# A nanobody against an Mrr domain protein

The surface this nanobody covers combines a helix, a beta strand and neighbouring loops. It belongs to a restriction endonuclease type IV Mrr domain-containing protein, of which the sequence here may be a single domain.

Target sequence: MADREKIKAFVQDVLGCGCAEEVFKVIELRHKRKGDVKYDRINIGNRLLVYVLRADDPAFIGEELPGMLSEGLKERDSGGFNRFRLVLATGVPSAGVAATNAYKATGLADDRLFLHVVHPAQIKF

Starting nanobody: EVQLVESGGGLVRAGGSLRLSCAASLRIPKNSIGTLGWFRQDPGKEREFVAAIRYFGDGTSYPDSVKGRFTISKDNARNAVYLQMNNLKPEDTAVYYCAVILAHFSGRSDGIYWGQGTQVTVSS

Backbone model:
């Protein structure tokens, strides 16, 4: 993993994770696909699960984000992760609005699931 | 804490212009602020997206109904958000709301802070 320090910085500074330093001894990045959705899967210390989606089309997001939330929740629970964070990287504000609406519409929310909408420039890996 | 106060609404004839302003108090971490926006609402209907701009960066979004006529802008140093509305039509009549959409949230929160609204009325 050539960009371990960049992933750690992203998790700490952009996502606001207060994870202990020993948790960052494990940083795994996998490029994954679910149907037409490409995403980065990040494992931090077997404690934090992160999916990163890069998408700008509000219709695509509205259609696909609910399934990605369900996938991440399933992996969080079966894999013993403490938290799942879904990250949408977009510079298009209406894509962020679509993500927020899709998140609310699923009814999947709990206190260990987070939605982040970040600008692509905030991701350096 | 987030507090939003809109101004600049009023009565205008069709074809006219108005500029809405939103004074914001954003007492939250800067990395928590995602998107600044304007929505509008007719009585008995859901709020309709009108314009949005990213807090970090300059990306903007508009629905087709206002594209080319409305322009959102911001001044992050002054915590201000603006909506320039040109070539107004009677169907633009609504209460207009300033909004701050958080970059992240959890649980049942919708992650949106709303202002109190300002009335815009466009007469024929």
């Amino acid at each position: 993993m050539a960009d371990r320090e960049k992933i750690k910085a992203f998790v700490q500074d952009v996502l606001g994770c207060g994870c202990a330093e020993e948790v960052f001894k494990v940083i795994e990045l996998r490029h994954k696909r679910k149907g037409d959705v490409k995403y980065d899967r990040i494992n931090i210390g077997n404690r934090l699960l992160v999916y990163v989606l890069r998408a700008d089309d509000p219709a695509f997001i509205g259609e696909e984000l609910p399934g990605m939330l369900s996938e991440g929740l399933k992996e969080r629970d079966s894999g013993g992760f403490n938290r799942f964070r879904l990250v949408l990287a977009t510079g298009v504000p209406s894509a962020g609005v679509a993500a927020t609406n899709a998140y609310k519409a699923t009814g999947l929310a709990d206190d260990r699931l987070f939605l982040h909408v970040v600008h692509p420039a905030q991701i350096k890996f | 804490e987030v507090q939003l106060v809109e101004s600049g609404g009023g009565l205008v004839r069709a074809g006219g212009s108005l500029r809405l302003s939103c004074a914001a108090s954003l007492r939250i971490p800067k990395n928590s602020i995602g998107t600044l926006g304007w929505f509008r609402q007719d009585p008995g209907k859901e709020r309709e997206f009108v314009a949005a701009i990213r807090y970090f960066g300059d990306g903007t979004s508009y629905p087709d109904s206002v594209k080319g006529r409305f322009t959102i802008s911001k001044d992050n140093a002054r915590n201000a958000v603006y909506l320039q509305m040109n070539n107004l039509k009677p169907e633009d009549t609504a209460v207009y709301y300033c909004a701050v959409i958080l970059a992240h949230f959890s649980g049942r929160s919708d992650g949106i802070y709303w202002g109190q609204g300002t009335q815009v009325t466009v007469s024929s």

Nothing here is measured: the structures are predictions, and the effect of each replacement is judged from the computed interface. Residues are numbered sequentially along each chain, without an antibody numbering scheme. Each trial modifies the best design so far, called the reference, and is compared with it. The first reference is the starting nanobody, which has no reliable placement on the target.

## CDR3 and CDR2

Trial 1. What does S106L do in CDR3? The binder's small, polar Ser106, with no contacts yet assignable, becomes a larger hydrophobic leucine.

Result: The modelled interface deteriorates. The placement remains uncertain, so contacts offer no explanation, and serine stays.

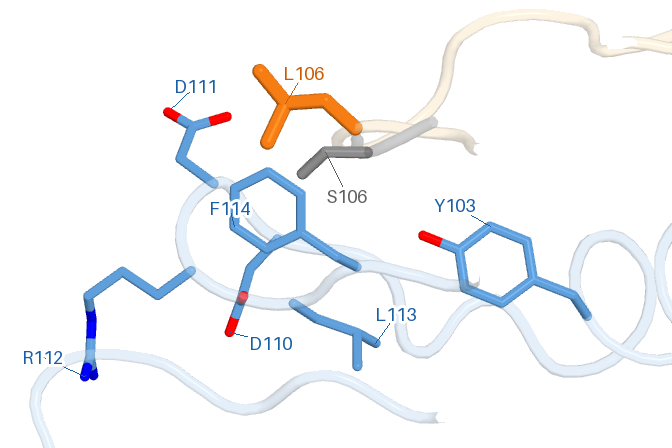
S106L is shown near the target's Asp110, Leu113 and Phe114, with the old side chain gray, the new one orange and target residues blue. Here and below, any dashes link polar atoms that lie close in one sampled model; the text follows the consensus of the predictions, so the two can differ.

Trial 2. How does the same exchange, S61L, fare in CDR2? The binder's Ser61 also has no known partners at this stage.

Result: Here too the modelled interface deteriorates. There is still no dependable structure from which to read a cause, and the reference is unchanged.

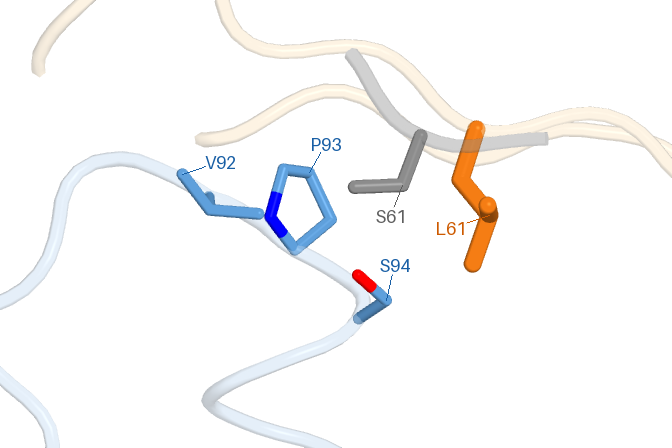
S61L is shown with the target's Val92, Pro93 and Ser94.

Trial 3. What follows from R54Y in CDR2? The binder's flexible, positively charged Arg54, whose contacts are likewise unknown, gives way to a neutral aromatic residue.

Result: The modelled interface improves, and R54Y enters the reference. The nanobody now has a defined position, with Tyr54 lying against the target's Gly91, Val92 and Pro93 and hydrogen bonding to the backbone of Thr90 and Val92. Tyrosine probably suits this loop because its ring covers a surface with little side-chain bulk while its hydroxyl reaches exposed backbone.

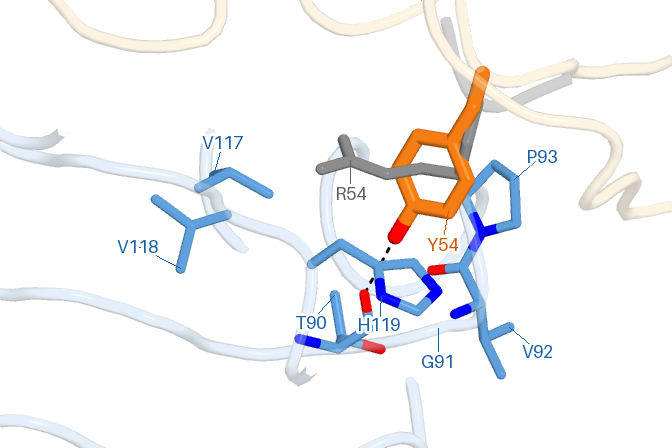
R54Y is shown with the target's Thr90, Gly91, Val92 and Pro93.

## Around the target's Tyr103 and the loop beyond it

Trial 4. What happens with G107D in CDR3? The binder's Gly107 hydrogen bonds through its backbone to the target's Tyr103, and the replacement adds an acidic side chain.

Result: The modelled interface deteriorates and the placement becomes unreliable, so glycine stays. The loop may lack room for a side chain here, or may need a backbone shape that glycine adopts more easily.

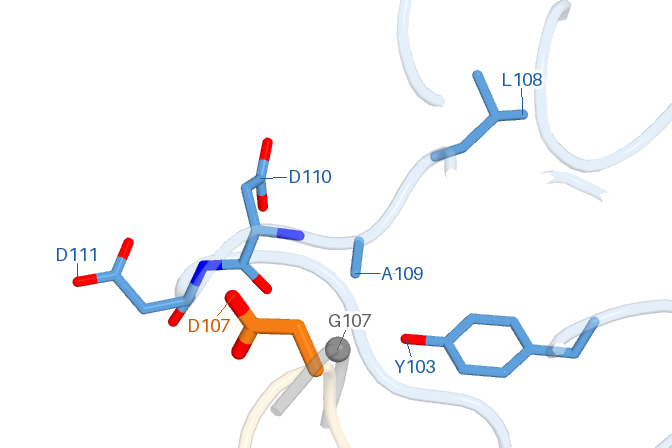
G107D is shown with the target's Tyr103 and the loop from Leu108 to Asp111.

Trial 5. What about R108Y, next door? The binder's Arg108 rests against the target's Asp111.

Result: The modelled interface is essentially unchanged, and arginine is retained. Tyr108 touches the target's Ala109, Asp110 and Asp111 and hydrogen bonds to the Ala109 backbone. These contacts may simply offset the loss of a positive charge beside an acidic loop.

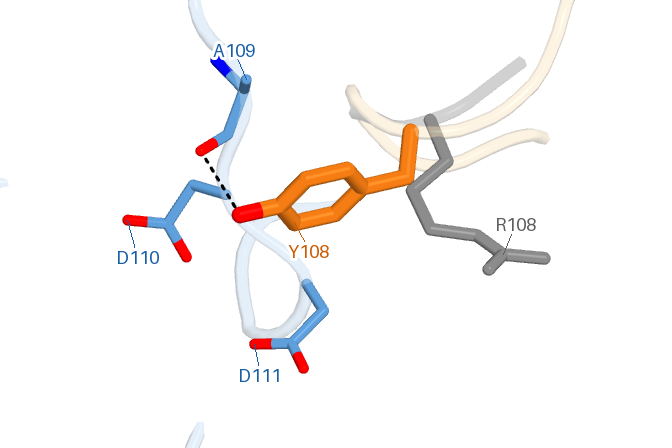
R108Y is shown with the target's Ala109, Asp110 and Asp111.

Trial 6. How does S61D + G107L compare? In the reference, the binder's Ser61 touches the target's Pro93 and Ser94, hydrogen bonding to both the backbone and side chain of Ser94. The binder's Gly107 bonds to the target's Tyr103.

Result: With this pair the modelled interface deteriorates, and neither replacement is kept. No trustworthy placement remains. Aspartate could disturb the Ser94 bonds and leucine could crowd CDR3, but their effects cannot be separated.

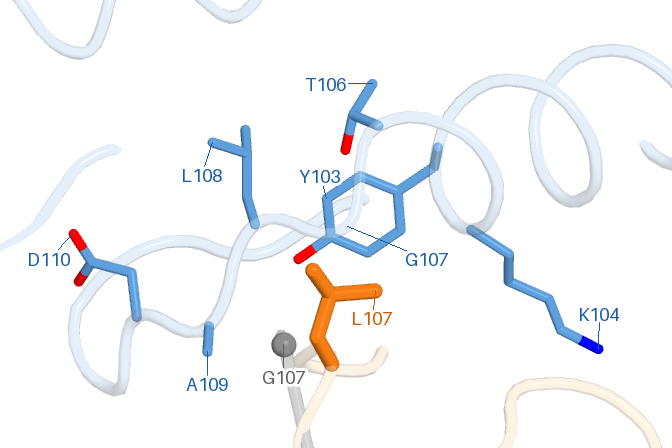
G107L is shown with the target's Tyr103, Lys104 and Leu108.

Trial 7. What does G107M do alone? Methionine puts a flexible, uncharged side chain where the binder's glycine bonds to the target's Tyr103.

Result: The modelled interface deteriorates, again without a credible placement, and Gly107 remains. Since acidic and nonpolar residues both fare poorly, space or backbone geometry is a likelier obstacle than charge.

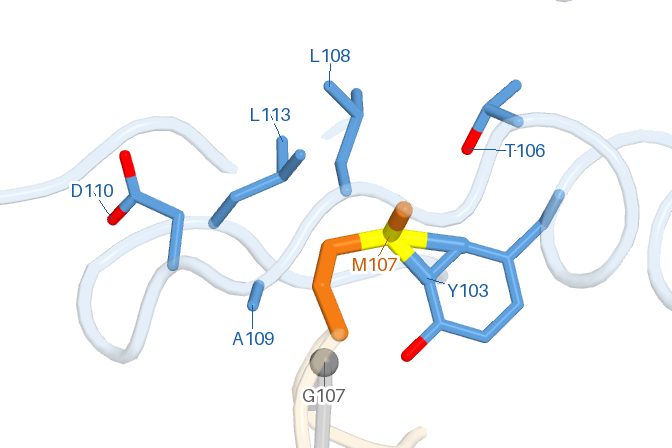
G107M is shown with the target's Tyr103, Leu108 and Leu113.

## The helix face and its neighbours

Trial 8. What comes of F105W in CDR3? The binder's Phe105 sits against Thr100 and Tyr103 of the target helix and Leu115 of the strand, and shares a backbone hydrogen bond with Leu115.

Result: The modelled interface deteriorates, leaving the nanobody's position uncertain. Tryptophan's larger ring system is probably too bulky for the space between helix and strand. Phenylalanine is kept.

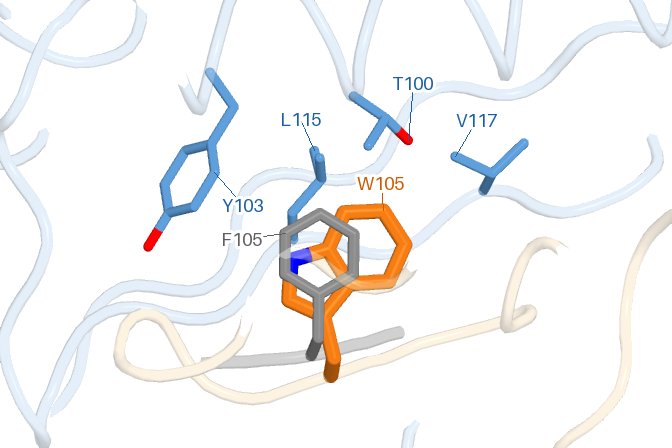
F105W is shown with the target's Thr100, Tyr103, Leu115 and Val117.

Trial 9. What is the effect of Y54V + I112H? The binder's Tyr54 covers the target's Gly91 to Pro93 and bonds to the backbone there, while Ile112 in CDR3 touches the target's Thr100.

Result: The modelled interface deteriorates and the reference stands. The nanobody can no longer be placed reliably. Valine lacks tyrosine's reach and hydroxyl, and histidine is more polar than isoleucine, so either could be responsible.

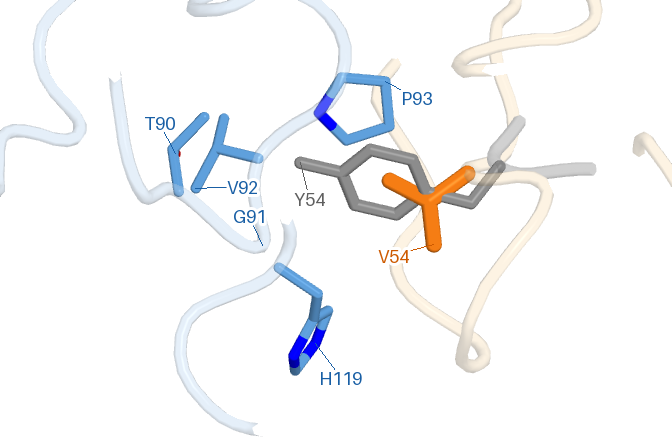
Y54V is shown with the target's Thr90 to Pro93 and His119.

Trial 10. How does D110Q in CDR3 play out? The binder's Asp110 lies against the target's Lys104, and glutamine is longer and neutral.

Result: The modelled interface improves, so D110Q joins R54Y in the reference. Gln110 only grazes the target's Lys104, but the binder's Phe105 now touches that lysine and the backbone of Ser109 hydrogen bonds to it. Tyr54 loses its packing against the target's Val92. The gain may come from a small resettling of CDR3 more than from glutamine's own contact.

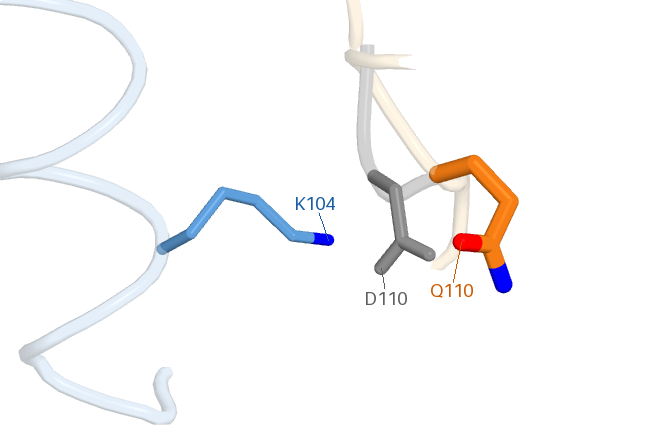
D110Q is shown with the target's Lys104.

## Along the target strand and toward His119

Trial 11. What does A103L change in CDR3? The binder's Ala103 forms a backbone-to-backbone hydrogen bond with Val117 in the target strand.

Result: The modelled interface deteriorates sharply, and no dependable placement survives. Leucine can make the same backbone bond in principle, so its bulk probably keeps the two chains from approaching closely enough. Alanine stays.

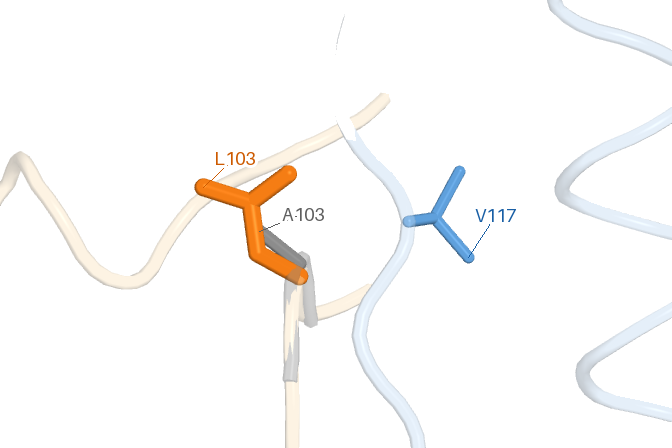
A103L is shown with the target's Val117.

Trial 12. What happens with G59I in CDR2? The binder's Gly59 makes only a glancing contact with the target's Pro93, and isoleucine adds a branched hydrophobic side chain.

Result: The modelled interface improves, and G59I is carried forward. Ile59 meets the target's His119, the binder's Phe56 reaches the target's Ala121, and Tyr54 gains a hydrogen bond to the target's Gly91 backbone. The binder's framework Phe49 shifts from the target's Ser94 to Pro93, while Ser61 loses its Pro93 contact and its bond to the Ser94 backbone. Extra nonpolar contact around His119 plausibly outweighs these losses.

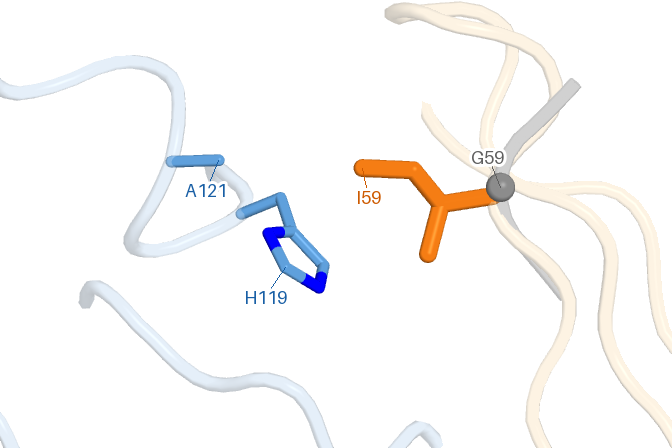
G59I is shown with the target's His119 and Ala121, with the old binder laid onto the new pose.

Trial 13. How does H104V + Q110D fare in CDR3? The binder's His104 touches the target's His116, and Gln110, which returns to aspartate, just brushes the target's Lys104.

Result: The modelled interface improves, and both replacements enter the reference. The binder's Val104 contacts the target's Phe114 as well as His116, and its Asp110 forms a salt bridge with the target's Lys104. The binder's Phe105 reaches Val117, and Ser106 hydrogen bonds to the backbone of the target's Asp110 and Leu113, although Tyr54 loses contact with Pro93. Valine favors strand conformations and aspartate complements lysine, so either or both could account for the gain.

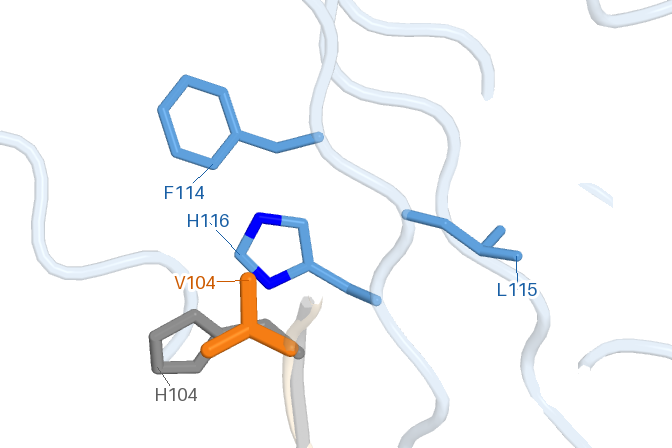
H104V is shown with the target's Phe114, Leu115 and His116.

## Backbone contacts at the target's loops

Trial 14. What follows from S106T + G107S? The binder's Ser106 touches the target's Phe114 and bonds to the backbone of its Asp110 and Leu113, while Gly107 bonds to the target's Tyr103.

Result: The modelled interface deteriorates, and the pair is dropped. Thr106 keeps the Phe114 contact but neither hydrogen bond. Ser107 retains the Tyr103 bond and touches the target's Ala109, which the binder's Arg108 leaves as it forms a salt bridge with Asp111. Tyr54 gains a bond to the target's Thr90 backbone, and the binder's Asp110 loses its packing against Lys104. The missing bonds at position 106 may matter most, though either replacement could cause their loss.

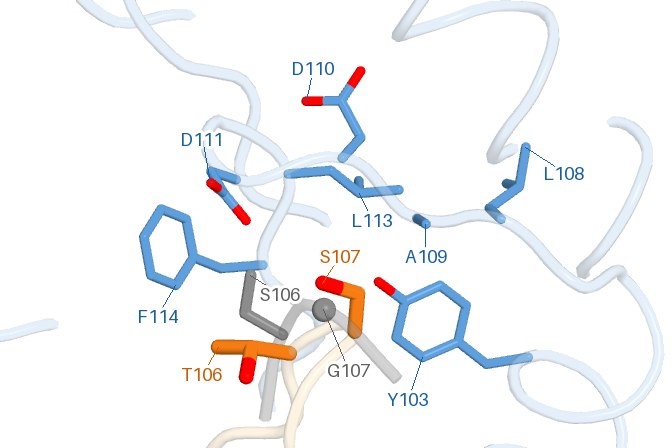
S106T + G107S is shown with the target's Tyr103, Ala109, Asp110, Leu113 and Phe114.

Trial 15. What does Y54F + V104P do? The binder's Tyr54 touches the target's Gly91 and His119 and bonds to the backbone of Gly91 and Val92. The binder's Val104 rests on the target's Phe114 and His116.

Result: The modelled interface deteriorates greatly, so the reference is retained. Phe54 touches the target's Thr90, Gly91, Pro93, Val118 and His119 but makes no hydrogen bonds, while Pro104 keeps valine's partners. The binder's Phe56 loses contact with Ala121 and Phe105 with Val117. Ser106 trades its bond to the target's Asp110 for a backbone bond to Tyr103, and Arg108 gains a salt bridge with Asp111. The missing hydroxyl and proline's constraint on the backbone are both plausible causes, and neither is isolated.

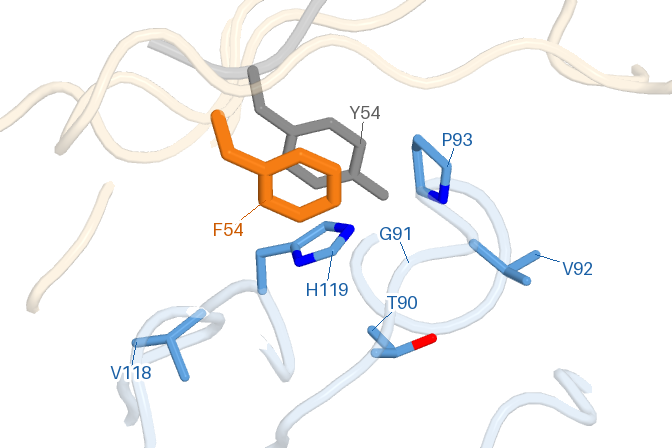
Y54F is shown with the target's Thr90 to Pro93, Val118 and His119.

Trial 16. How does G107S behave by itself? The binder's Gly107, bonded to the target's Tyr103, gains a small polar side chain while Ser106 is left as it is.

Result: The modelled interface deteriorates, and glycine stays. Ser107 keeps the Tyr103 bond and takes over Arg108's contact with the target's Ala109, and Tyr54 gains a bond to the Thr90 backbone. However, the binder's Ser106 loses its bonds to the target's Asp110 and Leu113. Even a small side chain thus appears to disturb the neighbouring residue's fit, with no need for S106T.

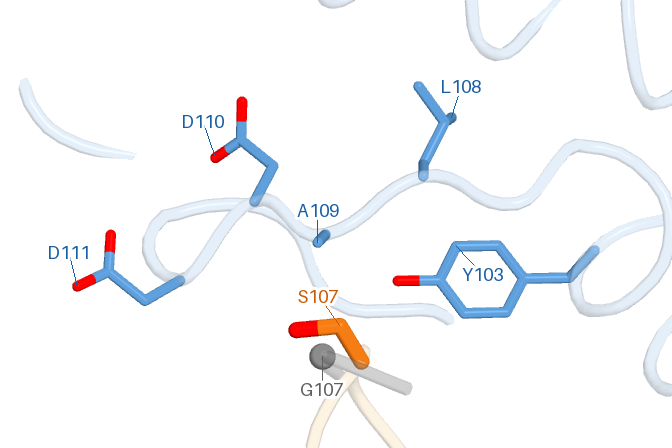
G107S is shown with the target's Tyr103 and Leu108 to Asp111.

## The whole interface

The best design is the reference from trial 13. It carries R54Y, G59I and H104V, with position 110 back at its original aspartate. Its modelled interface improves greatly on the start and is predicted with confidence.

Final nanobody: EVQLVESGGGLVRAGGSLRLSCAASLRIPKNSIGTLGWFRQDPGKEREFVAAIYYFGDITSYPDSVKGRFTISKDNARNAVYLQMNNLKPEDTAVYYCAVILAVFSGRSDGIYWGQGTQVTVSS

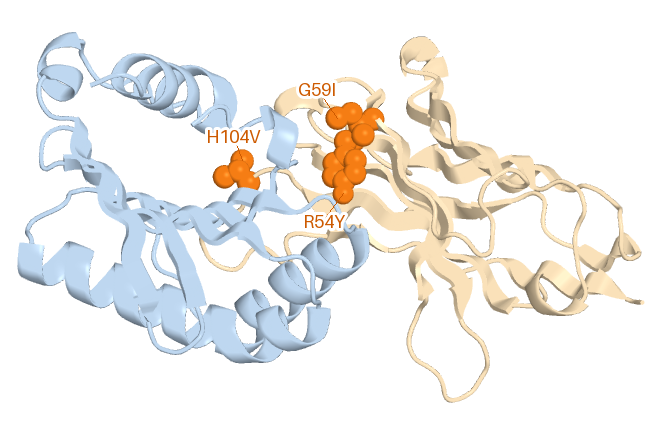
The final complex is shown with the target pale blue, the binder pale orange and the side chains that differ from the start as orange spheres.

Along the target strand, the predictions favor a close CDR3 fit. The binder's small Ala103 and its Phe105 pair with the backbone of the target's Val117 and Leu115, valine at 104 lies against Phe114 and His116, and the Phe105 ring sits between strand and helix. Serine at 106 and glycine at 107 support hydrogen bonding to the target's Asp110, Leu113 and Tyr103. The binder's Asp110 pairs with the target's Lys104, although glutamine does better in an earlier background, and position 108 accepts arginine or tyrosine.

In CDR2, the predictions favor tyrosine at 54 for the backbone of the target's Gly91 and Val92, and hydrophobic isoleucine at 59 for His119. The binder's Phe56 covers the target's Ala121 and Gln122. Its Phe39, Phe49, Ala52, Ile112 and Trp114 together cover the target's Pro93, Val97 and Thr100, though none is tested alone.

The predictions disfavor extra bulk at binder positions 103 and 105, leucine at 61 or 106 in the starting design, and every side chain tried at 107. Both pairs that remove Tyr54 also fare poorly. Added contacts do not ensure a better modelled interface, particularly when hydrogen bonds to the target's backbone are lost in exchange.